# Reading substitutions in a nanobody against maize PYRD

The target is PYRD, a chloroplast riboflavin biosynthesis protein from maize (Zea mays).

Target sequence: PRLAAGALSGRCQAQAAGDLDDAHYMRRCVELARKAAGHTSPNPMVGCVIVRDGRVVGEGFHPKAGQPHAEVFALRDAGNLAENATAYVSLEPCNHYGRTPPCTEALINAKVKEVVVGMTDPNPIVASKGIEKLQGAGISVRVGVEEALCRKLNEAYIHRMLTGKAFATLRATLSMNGIITNQIGKGADQSGGYYSQLMKEYDGVIISSDLAKMSALPLSREAGTNQPLCIIIAQGESSRLHIPSLSQEHASRAIVLADSPVTVEPAGVEVAVFRQIDLESILQLLAQRGLCSVLVDFREAGESFASLLNDFQEDKLVQKVVVEVLPFWLASDGLSNLAFGGSQSFPLKNLELRDVNGSVLLEGYV

Starting nanobody: EVQLVESGGGLVQPGRSLTLSCAASGFTFSEYNFGWYRQAPGKQRELVAAIQKGSTGYADSVKGRFTISRDNAKNSIYLQMNSLRPEDTALYYCALKGYEVTGTKYKYLDYWGQGTQVTVSS

In silico complex, binder last:
């Protein structure tokens, strides 16, 4: 909100603005980075803002894997004004040659005065090497501005770098009286809704075969998005599975994981048959296929699908939980909407909530 | 081949005005950003003014007195220098610096003209 005009001197206002300027510019980096949500995997989302004399003179983000990094686009945008400017970047600039020259060299060549970094690179092999290169060239470096926000932006990337495994999120919907329901909130799956945005952010989504038979497959309605791979779990299924919302032209958007041979309509949908389907095996297969992030969408879940999530906190198979609480009270006949199974209670960490069109969206970490 | 050629320099009395021009060739002019730099005897070269799509920037020492502009039809960049002072005496250069991105590759740009001398004599 706009501050009311006061009698304070300009020195006081300038000092207060200076204290907030770093955070402001780093948040802009995060905003820019999110423009590439769903397009950079396996690379992180990164944004960069070049500031000279208190004004933004260049902005950039990493648009997709194989393209130049955010810093190069920001420096292109800034041109001659990058000299003696401050560069804000959400992730430590790279300092190794790969498909492109390192971003540290680009910043050094542009003669920026200072670099402000949101977070260091989580890869232990290269951590701090970018910062050290910049400092060795006489560039001032500050680290940790809006670090929590920058880490949350790339939590899947960080998890993959530290563990080699895909980041997994469990999504469910509850009524106010705690009953798991198959609905999602009004407008959530439309453009701008939280569900549509989740589908943009994840490489894959795991659903039950019952959901696949009864409803449209999950997709993002955000413009220009890459759709997640839809992973359909078919346990105890008859010899046929019909996916009415999927055309043969788009058969590659789905894969069926089954515990017995099954013929899928439409033709062309990949089927993988397992002796035993469990969450760990599913996640291993998906990581082998290159997925960095996976969402388990808990809807139309029969007992077999629900059992995949028994003790999901064990072995750190799931990192994050997202629950939408709908604003109504469901009638119940007891245990018909069983919670996820398990023998242990545990707290969720870093709980956050927000209002989403009359529902409450809760998220926390395992 | 990128070429930048400055003109318009000369000897002027303090308080008078000059317009410097930079003719650019060898590329698609409208897609690039330019700057004017100056180097006084015994001093380091410094950025004086820069123009980019959507904005301009100036050194503190020339704000309010100098104006950078471009004419895409003539492939030219101008520096209007008003209220000239003896300390503005320098060799003035037009430059194209920055990065060009083509597909998955990028290239550092570092092109300079030969310079035009401005002398403000009191």
């Amino acid at each position: 909100p706009r501050l009311a005009a006061g009698a304070l001197s300009g020195r006081c206002q300038a000092q207060a603005a200076g204290d907030l300027d770093d955070a402001h510019y780093m948040r802009r980096c995060v905003e820019l980075a999110r423009k590439a949500a769903g397009h950079t995997s396996p690379n992180p989302m990164v944004g960069c803002v070049i500031v000279r004399d208190g004004r933004v003179v260049g902005e950039g983000f990493h648009p997709k894997a194989g393209q130049p990094h955010a810093e190069v686009f920001a420096l292109r945008d800034a041109g001659n004004l990058a000299e003696n400017a401050t560069a804000y970047v959400s992730l430590e600039p790279c300092n190794h040659y790969g498909r492109t020259p390192p971003c540290t060299e680009a910043l050094i060549n542009a003669k920026v005065k200072e670099v402000v970094v949101g977070m260091t690179d989580p890869n232990p092999i290269v951590a701090s090497k970018g910062i050290e290169k910049l400092q060795g060239a006489g560039i001032s470096v500050r680290v940790g501005v809006e670090e929590a926000l920058c880490r949350k932006l790339n939590e899947a990337y960080i998890h993959r770098m530290l563990t080699g495994k895909a980041f997994a999120t469990l999504r469910a919907t509850l009524s106010m009286n705690g009953i798991i329901t198959n609905q999602i909130g009004k407008g959530a799956d439309q453009s701008g809704g939280y569900y549509s945005q989740l589908m943009k952010e994840y490489d894959g989504v795991i659903i039950s075969s019952d959901l696949a038979k009864m409803s449209a497959l999950p997709l993002s309605r955000e413009a220009g998005t890459n759709q997640p791979l839809c992973i359909i779990i078919a346990q105890g299924e008859s010899s046929r599975l019909h996916i009415p919302s999927l055309s043969q032209e788009h058969a590659s958007r789905a894969i069926v994981l089954a515990d017995s041979p099954v013929t899928v309509e439409p033709a062309g949908v990949e089927v993988a048959v397992f002796r035993q389907i469990d969450l760990e095996s599913i996640l291993q297969l998906l990581a082998q296929r290159g997925l960095c992030s996976v969402l388990v969408d808990f809807r139309e879940a029969g007992e077999s699908f629900a059992s995949l999530l028994n003790d999901f906190q064990e072995d750190k198979l799931v990192q994050k939980v997202v629950v939408e609480v709908l604003p109504f009270w469901l009638a119940s006949d007891g245990l018909s909407n069983l919670a996820f199974g398990g023998s242990q209670s545990f707290p969720l960490k870093n709980l956050e909530l927000r209002d989403v069109n009359g529902s409450v969206l809760l998220e926390g970490y395992v | 081949e990128v070429q930048l050629v400055e003109s318009g320099g000369g000897l002027v009395q303090p308080g008078r005005s000059l317009t410097l021009s930079c003719a650019a060739s060898g590329f698609t002019f409208s897609e690039y950003n330019f700057g004017w730099y100056r180097q006084a005897p015994g001093k380091q070269r410094e950025l004086v003014a820069a123009i980019q799509k959507g904005s301009t920037g100036y050194a503190d020492s020339v704000k309010g007195r100098f104006t950078i502009s471009r004419d895409n039809a003539k492939n030219s960049i101008y520096l209007q220098m008003n209220s000239l002072r003896p300390e503005d005496t320098a060799l003035y250069y037009c430059a194209l610096k920055g990065y060009e991105v083509t597909g998955t590759k990028y290239k550092y740009l570092d092109y300079w003209g030969q310079g035009t001398q401005v002398t403000v004599s009191s």

The site on PYRD comprises a mostly helical stretch from Val72 to Leu81, a helix carrying Ala106 and Asn109, and neighbouring strands and loops. Numbering runs sequentially along each chain rather than by an antibody scheme. All structures and binding outcomes here come from computation, not measurement.

Each step substitutes residues in the nanobody's binding loops (CDRs) and is compared with the working design, the best so far.

## Step 1: Ala95Thr and Tyr99Asn

In CDR3, Ala95 grazes target Asn80, while Tyr99 rests against target Leu75, Arg76 and Ala106 and hydrogen-bonds to the Ala106 backbone. Are Ala95Thr and Tyr99Asn expected to increase affinity?

Result: No; little change is expected, and the working design stays. Neither new residue keeps a steady contact, but the nanobody sits differently, which may mask the loss.

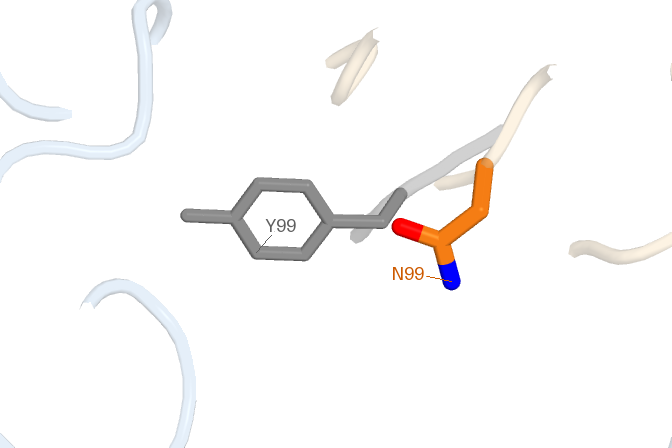
Tyr99Asn, with the old binder overlaid on the new pose, the old side chain gray and the new orange; target residues, blue in close-ups, are too distant to appear. Each close-up shows one of several predicted models, with close polar atoms joined by dashes; some don't hold up in repeat predictions, and the text doesn't count them.

## Step 2: Gly35Ser and Gln52Asp

The backbone of Gly35 in CDR1 hydrogen-bonds to target Asn80. Gln52 in CDR2 bonds to the target's Val57 backbone and touches Leu81. Do Gly35Ser and Gln52Asp leave binding better or worse?

Result: Far worse, by prediction, with no reliable pose. Serine may crowd target Asn80, or aspartate may suit nearby backbone oxygens poorly; the effects cannot be separated.

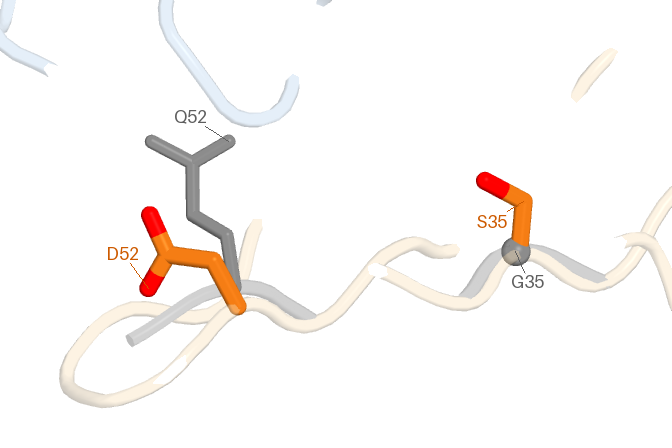
Gln52Asp and Gly35Ser, with the old binder overlaid on the new pose and no target residue in range.

## Step 3: Ala50Ser, Gln52Glu and Gly98Leu

Ala50 and Gln52 both lean on target Leu81, and Gly98 in CDR3 skims target Gly79. Do Ala50Ser, Gln52Glu and Gly98Leu send binding up, down or flat?

Result: Sharply down in the model. The complex is too uncertain to show why, though added polarity beside target Leu81 and added bulk near Gly79 are both plausible causes.

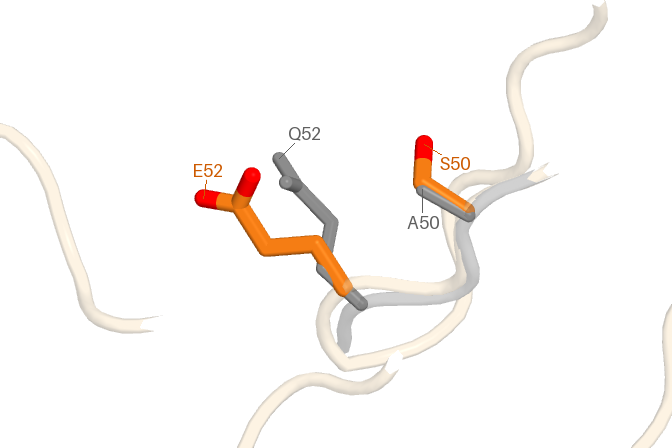
Gln52Glu and Ala50Ser, with the old binder overlaid on the new pose and no target residue nearby.

## Step 4: Phe34Met, Gln52Asn and Gly57Leu

Phe34 in CDR1 brushes target Asn80. In CDR2, Gly57 brushes target Leu81 and Gln52 bonds to target Val57. Do Phe34Met, Gln52Asn and Gly57Leu reduce binding?

Result: No, predicted binding increases, and all three enter the working design. Leu57 settles against target Leu81, while Asn52 makes only light contact and Gly35 loses its bond to target Asn80. The new hydrophobic packing may outweigh those losses, but no substitution is tested alone.

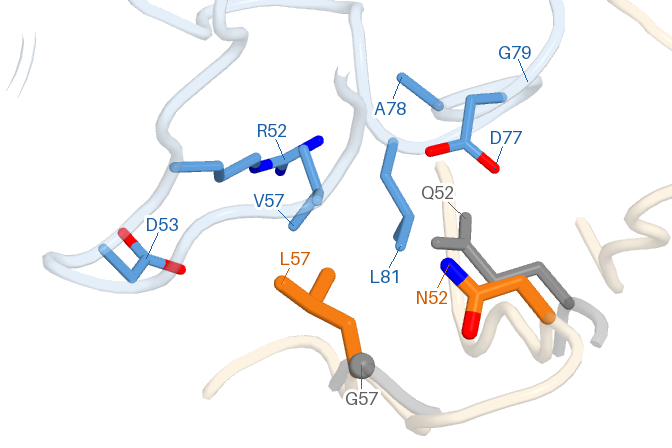
Gln52Asn and Gly57Leu beside target Arg52, Asp53, Val57, Asp77 and Leu81.

## Step 5: Lys97Ala

Lys97 in CDR3 now lies against target Asn80. Does Lys97Ala make a better, worse or equivalent binder?

Result: A much worse binder is predicted, with no dependable pose. Alanine removes both reach and positive charge, and either could matter: in the starting design, this lysine forms a salt bridge with target Glu83.

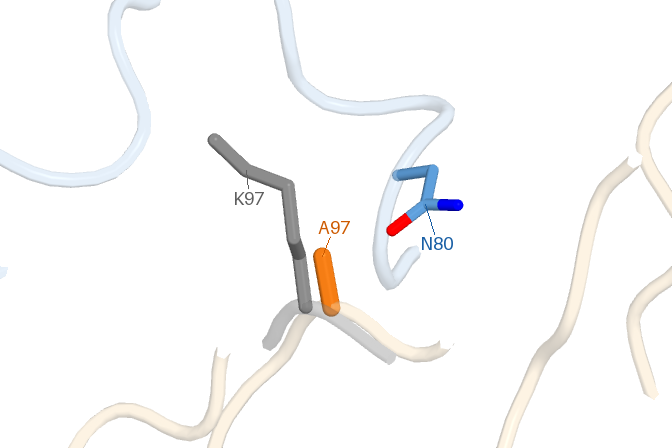
Lys97Ala beside target Asn80.

## Step 6: Tyr99Val

Tyr99 still contacts target Leu75, Arg76 and Ala106. Which binds more strongly, Tyr99Val or the working design?

Result: Neither; they are modelled as about equal, so tyrosine stays. Valine packs only against target Arg76, and the binder loses contacts with target Pro68 and Asn109. New hydrogen bonds, from binder Tyr37 to target Glu83 and binder Ser55 to target Arg55, may compensate.

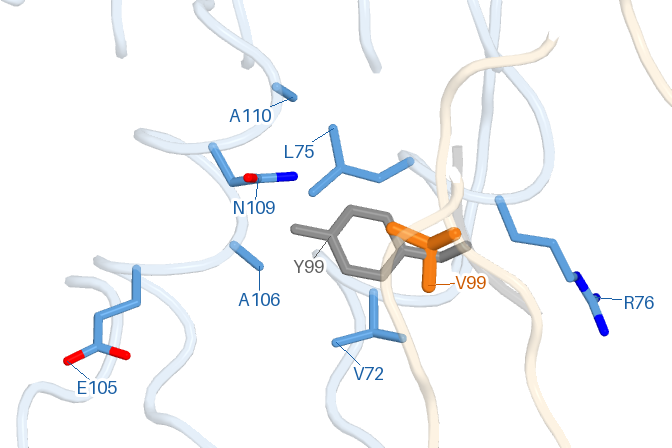
Tyr99Val among target Val72, Leu75, Arg76 and Ala106.

## Step 7: Asn52Gln and Lys97Gln

Asn52 lightly touches target Val57, Asp77 and Leu81, while Lys97 meets target Asn80. Are Asn52Gln and Lys97Gln expected to increase affinity?

Result: No; a large decrease is expected, and the pose is uncertain. The starting design accommodates Gln52, so suspicion falls on replacing lysine with a neutral amide.

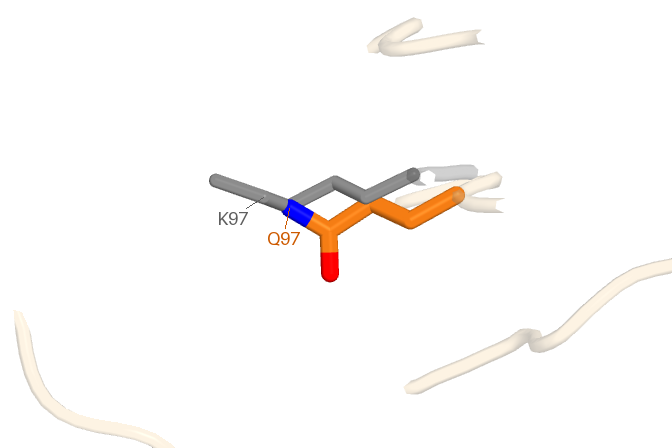
Lys97Gln, with the old binder overlaid on the new pose and no target residue close enough to draw.

## Step 8: Val101Leu

Val101 in CDR3 nestles among target Pro68, Phe73 and Arg76. Does Val101Leu leave binding better or worse?

Result: Worse, as computed, and no convincing pose emerges. Leucine is also hydrophobic but branches farther from the backbone, a shape that may fit this patch poorly.

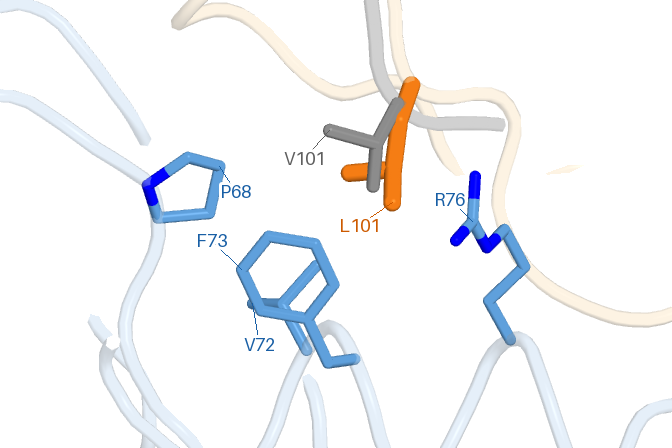
Val101Leu with target Pro68, Val72, Phe73 and Arg76.

## Step 9: Asn52Gln, Leu57Gly and Lys97Arg

Asn52 sits loosely by target Val57, Leu57 covers target Leu81, and Lys97 contacts target Asn80. Do Asn52Gln, Leu57Gly and Lys97Arg send binding up, down or flat?

Result: Predicted binding goes far down, without a trustworthy pose. Two substitutions simply restore starting residues, which suggests that arginine cannot stand in for lysine despite its charge. Losing the leucine's packing may contribute too.

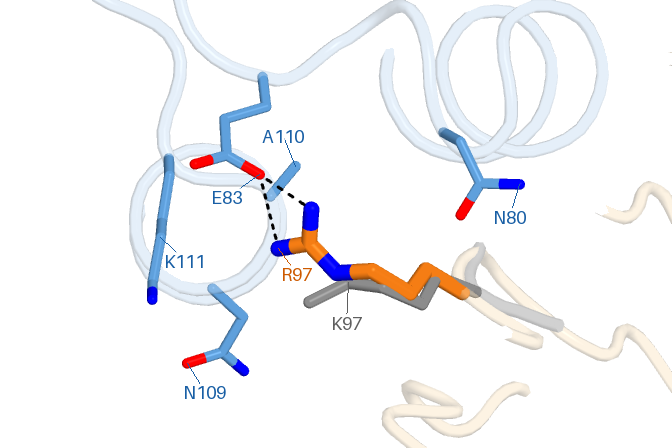
Lys97Arg with target Asn80, Glu83 and Lys111.

## Step 10: Val101Ile

Val101 remains against target Pro68, Phe73 and Arg76. Does Val101Ile reduce binding?

Result: No, modelled binding increases, and Ile101 joins the working design. It keeps those contacts and adds target Val72. Unlike leucine, isoleucine retains valine's branch next to the backbone, so it probably extends the packing without disturbing the fit.

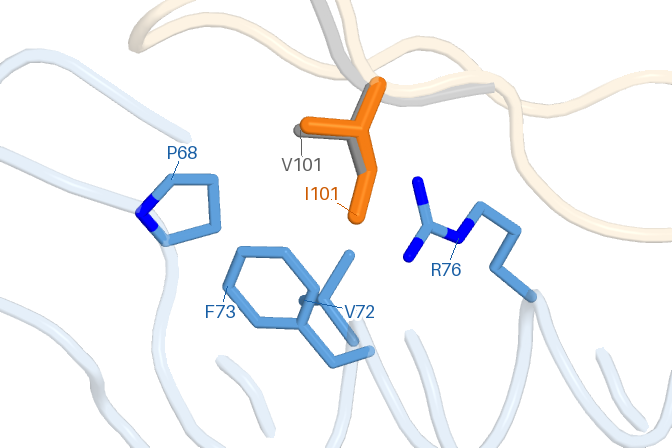
Val101Ile with target Pro68, Val72, Phe73 and Arg76.

## Step 11: Asn33Ser

Asn33 in CDR1 hydrogen-bonds to the backbone of target Asp77. Does Asn33Ser make a better, worse or equivalent binder?

Result: A far better binder is predicted, and Ser33 is carried forward. It fits against target Gly79 and Asn80, bonding to both the backbone and side chain of Asn80. Binder Asn52 gains bonds to the target backbone at Val57 and Asp77, and the backbone of binder Ala95 bonds to target Asn80. The smaller side chain likely lets the surrounding loops seat more closely.

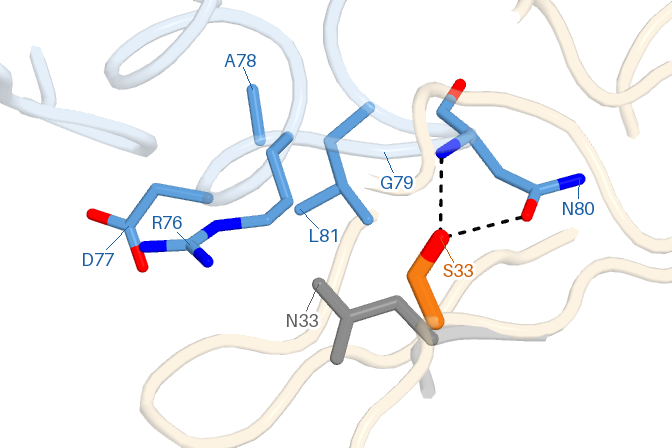
Asn33Ser beside target Asp77, Gly79 and Asn80.

## Step 12: Gly98Thr

Gly98 makes only glancing contact with target Gly79. Which binds more strongly, Gly98Thr or the working design?

Result: Neither; the predictions look equivalent, so glycine stays. Threonine bonds to the backbone of target Arg76, and binder Lys63 gains a salt bridge with target Asp53. However, binder Leu57 and Lys97 lose their packing against target Asp53 and Asn80, respectively, so gains and losses may cancel.

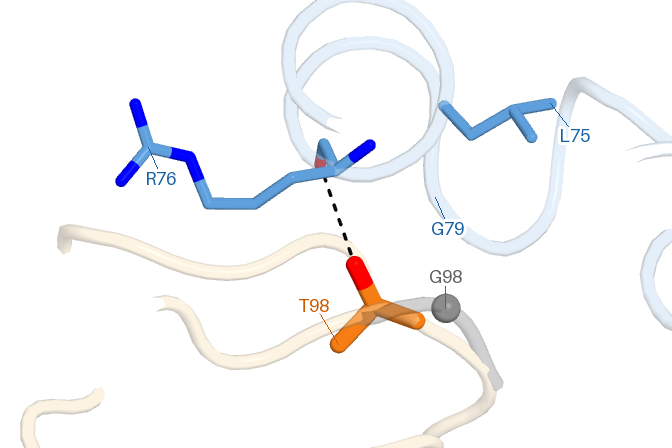
Gly98Thr near target Leu75, Arg76 and Gly79.

## Step 13: Asn52Arg, Thr56Arg and Thr104Ile

Asn52 now bonds to the target backbone at Val57, Asp77 and Ala78. The backbone of Thr56 in CDR2 bonds to target Arg55, and Thr104 in CDR3 rests on target Gly66. Are Asn52Arg, Thr56Arg and Thr104Ile expected to increase affinity?

Result: No; a steep decrease is expected. Arg52 forms a salt bridge with target Asp77, but Arg56 and Ile104 hardly engage, and binder Ser33 no longer packs against target Asn80. Those losses plausibly outweigh the new charge pair.

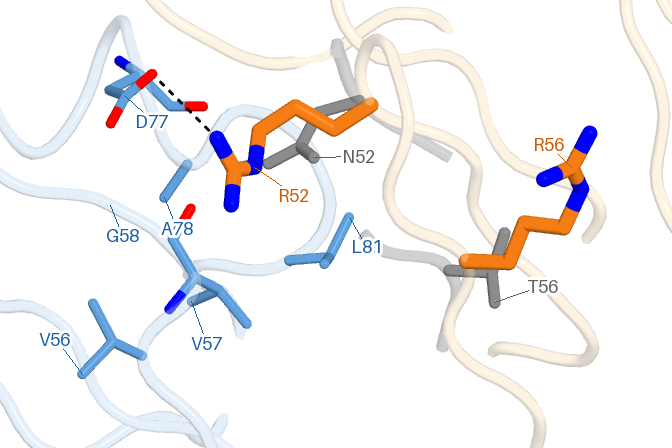
Asn52Arg and Thr56Arg with target Val57, Asp77, Ala78 and Leu81.

## Step 14: Asn52Val and Tyr99Ile

Besides bonding to the target backbone, Asn52 touches target Leu81. Tyr99 lies across target Leu75, Arg76 and Ala106. Do Asn52Val and Tyr99Ile leave binding better or worse?

Result: Worse, by prediction. Val52 still touches target Leu81, but its side chain cannot hydrogen-bond. Ile99 meets target Val72, Leu75 and Arg76, while binder Ser33 loses its packing. Since position 99 tolerates other replacements, Val52 is the likelier cause.

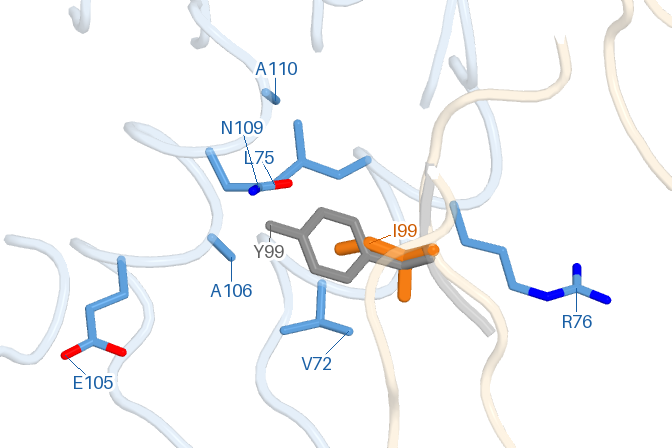
Tyr99Ile among target Val72, Leu75, Arg76 and Ala106.

## The final design

The best design overall comes from step 11 and carries Asn33Ser, Phe34Met, Gln52Asn, Gly57Leu and Val101Ile. It is predicted to bind far better than the start, in a confidently modelled complex.

Final sequence: EVQLVESGGGLVQPGRSLTLSCAASGFTFSEYSMGWYRQAPGKQRELVAAINKGSTLYADSVKGRFTISRDNAKNSIYLQMNSLRPEDTALYYCALKGYEITGTKYKYLDYWGQGTQVTVSS

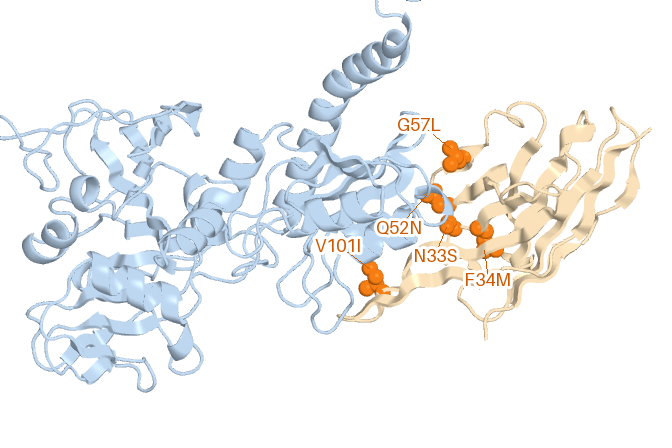
The final complex, with the target pale blue, the binder pale orange and side chains that differ from the start as orange spheres.

## What PYRD wants from a binder

The predictions favor a close polar fit around target Asn80, supplied by the binder's small Ser33, framework Tyr37, Lys97 and nearby backbone. They also favor a neutral amide at binder position 52, bonding to the target backbone.

Hydrophobic contacts flank this centre. Binder Ile101 fits against target Val72, Phe73 and Arg76, while binder Ala50 and Leu57 cover target Leu81, although the leucine's benefit is never isolated. Binder Tyr106 and Tyr108 add packing and hydrogen bonds but remain untested, and Tyr99 appears replaceable despite its broad contact.

The predictions argue against leucine at binder position 101 and against replacing Lys97. Charged residues at binder position 52 also fare badly, though always alongside other substitutions.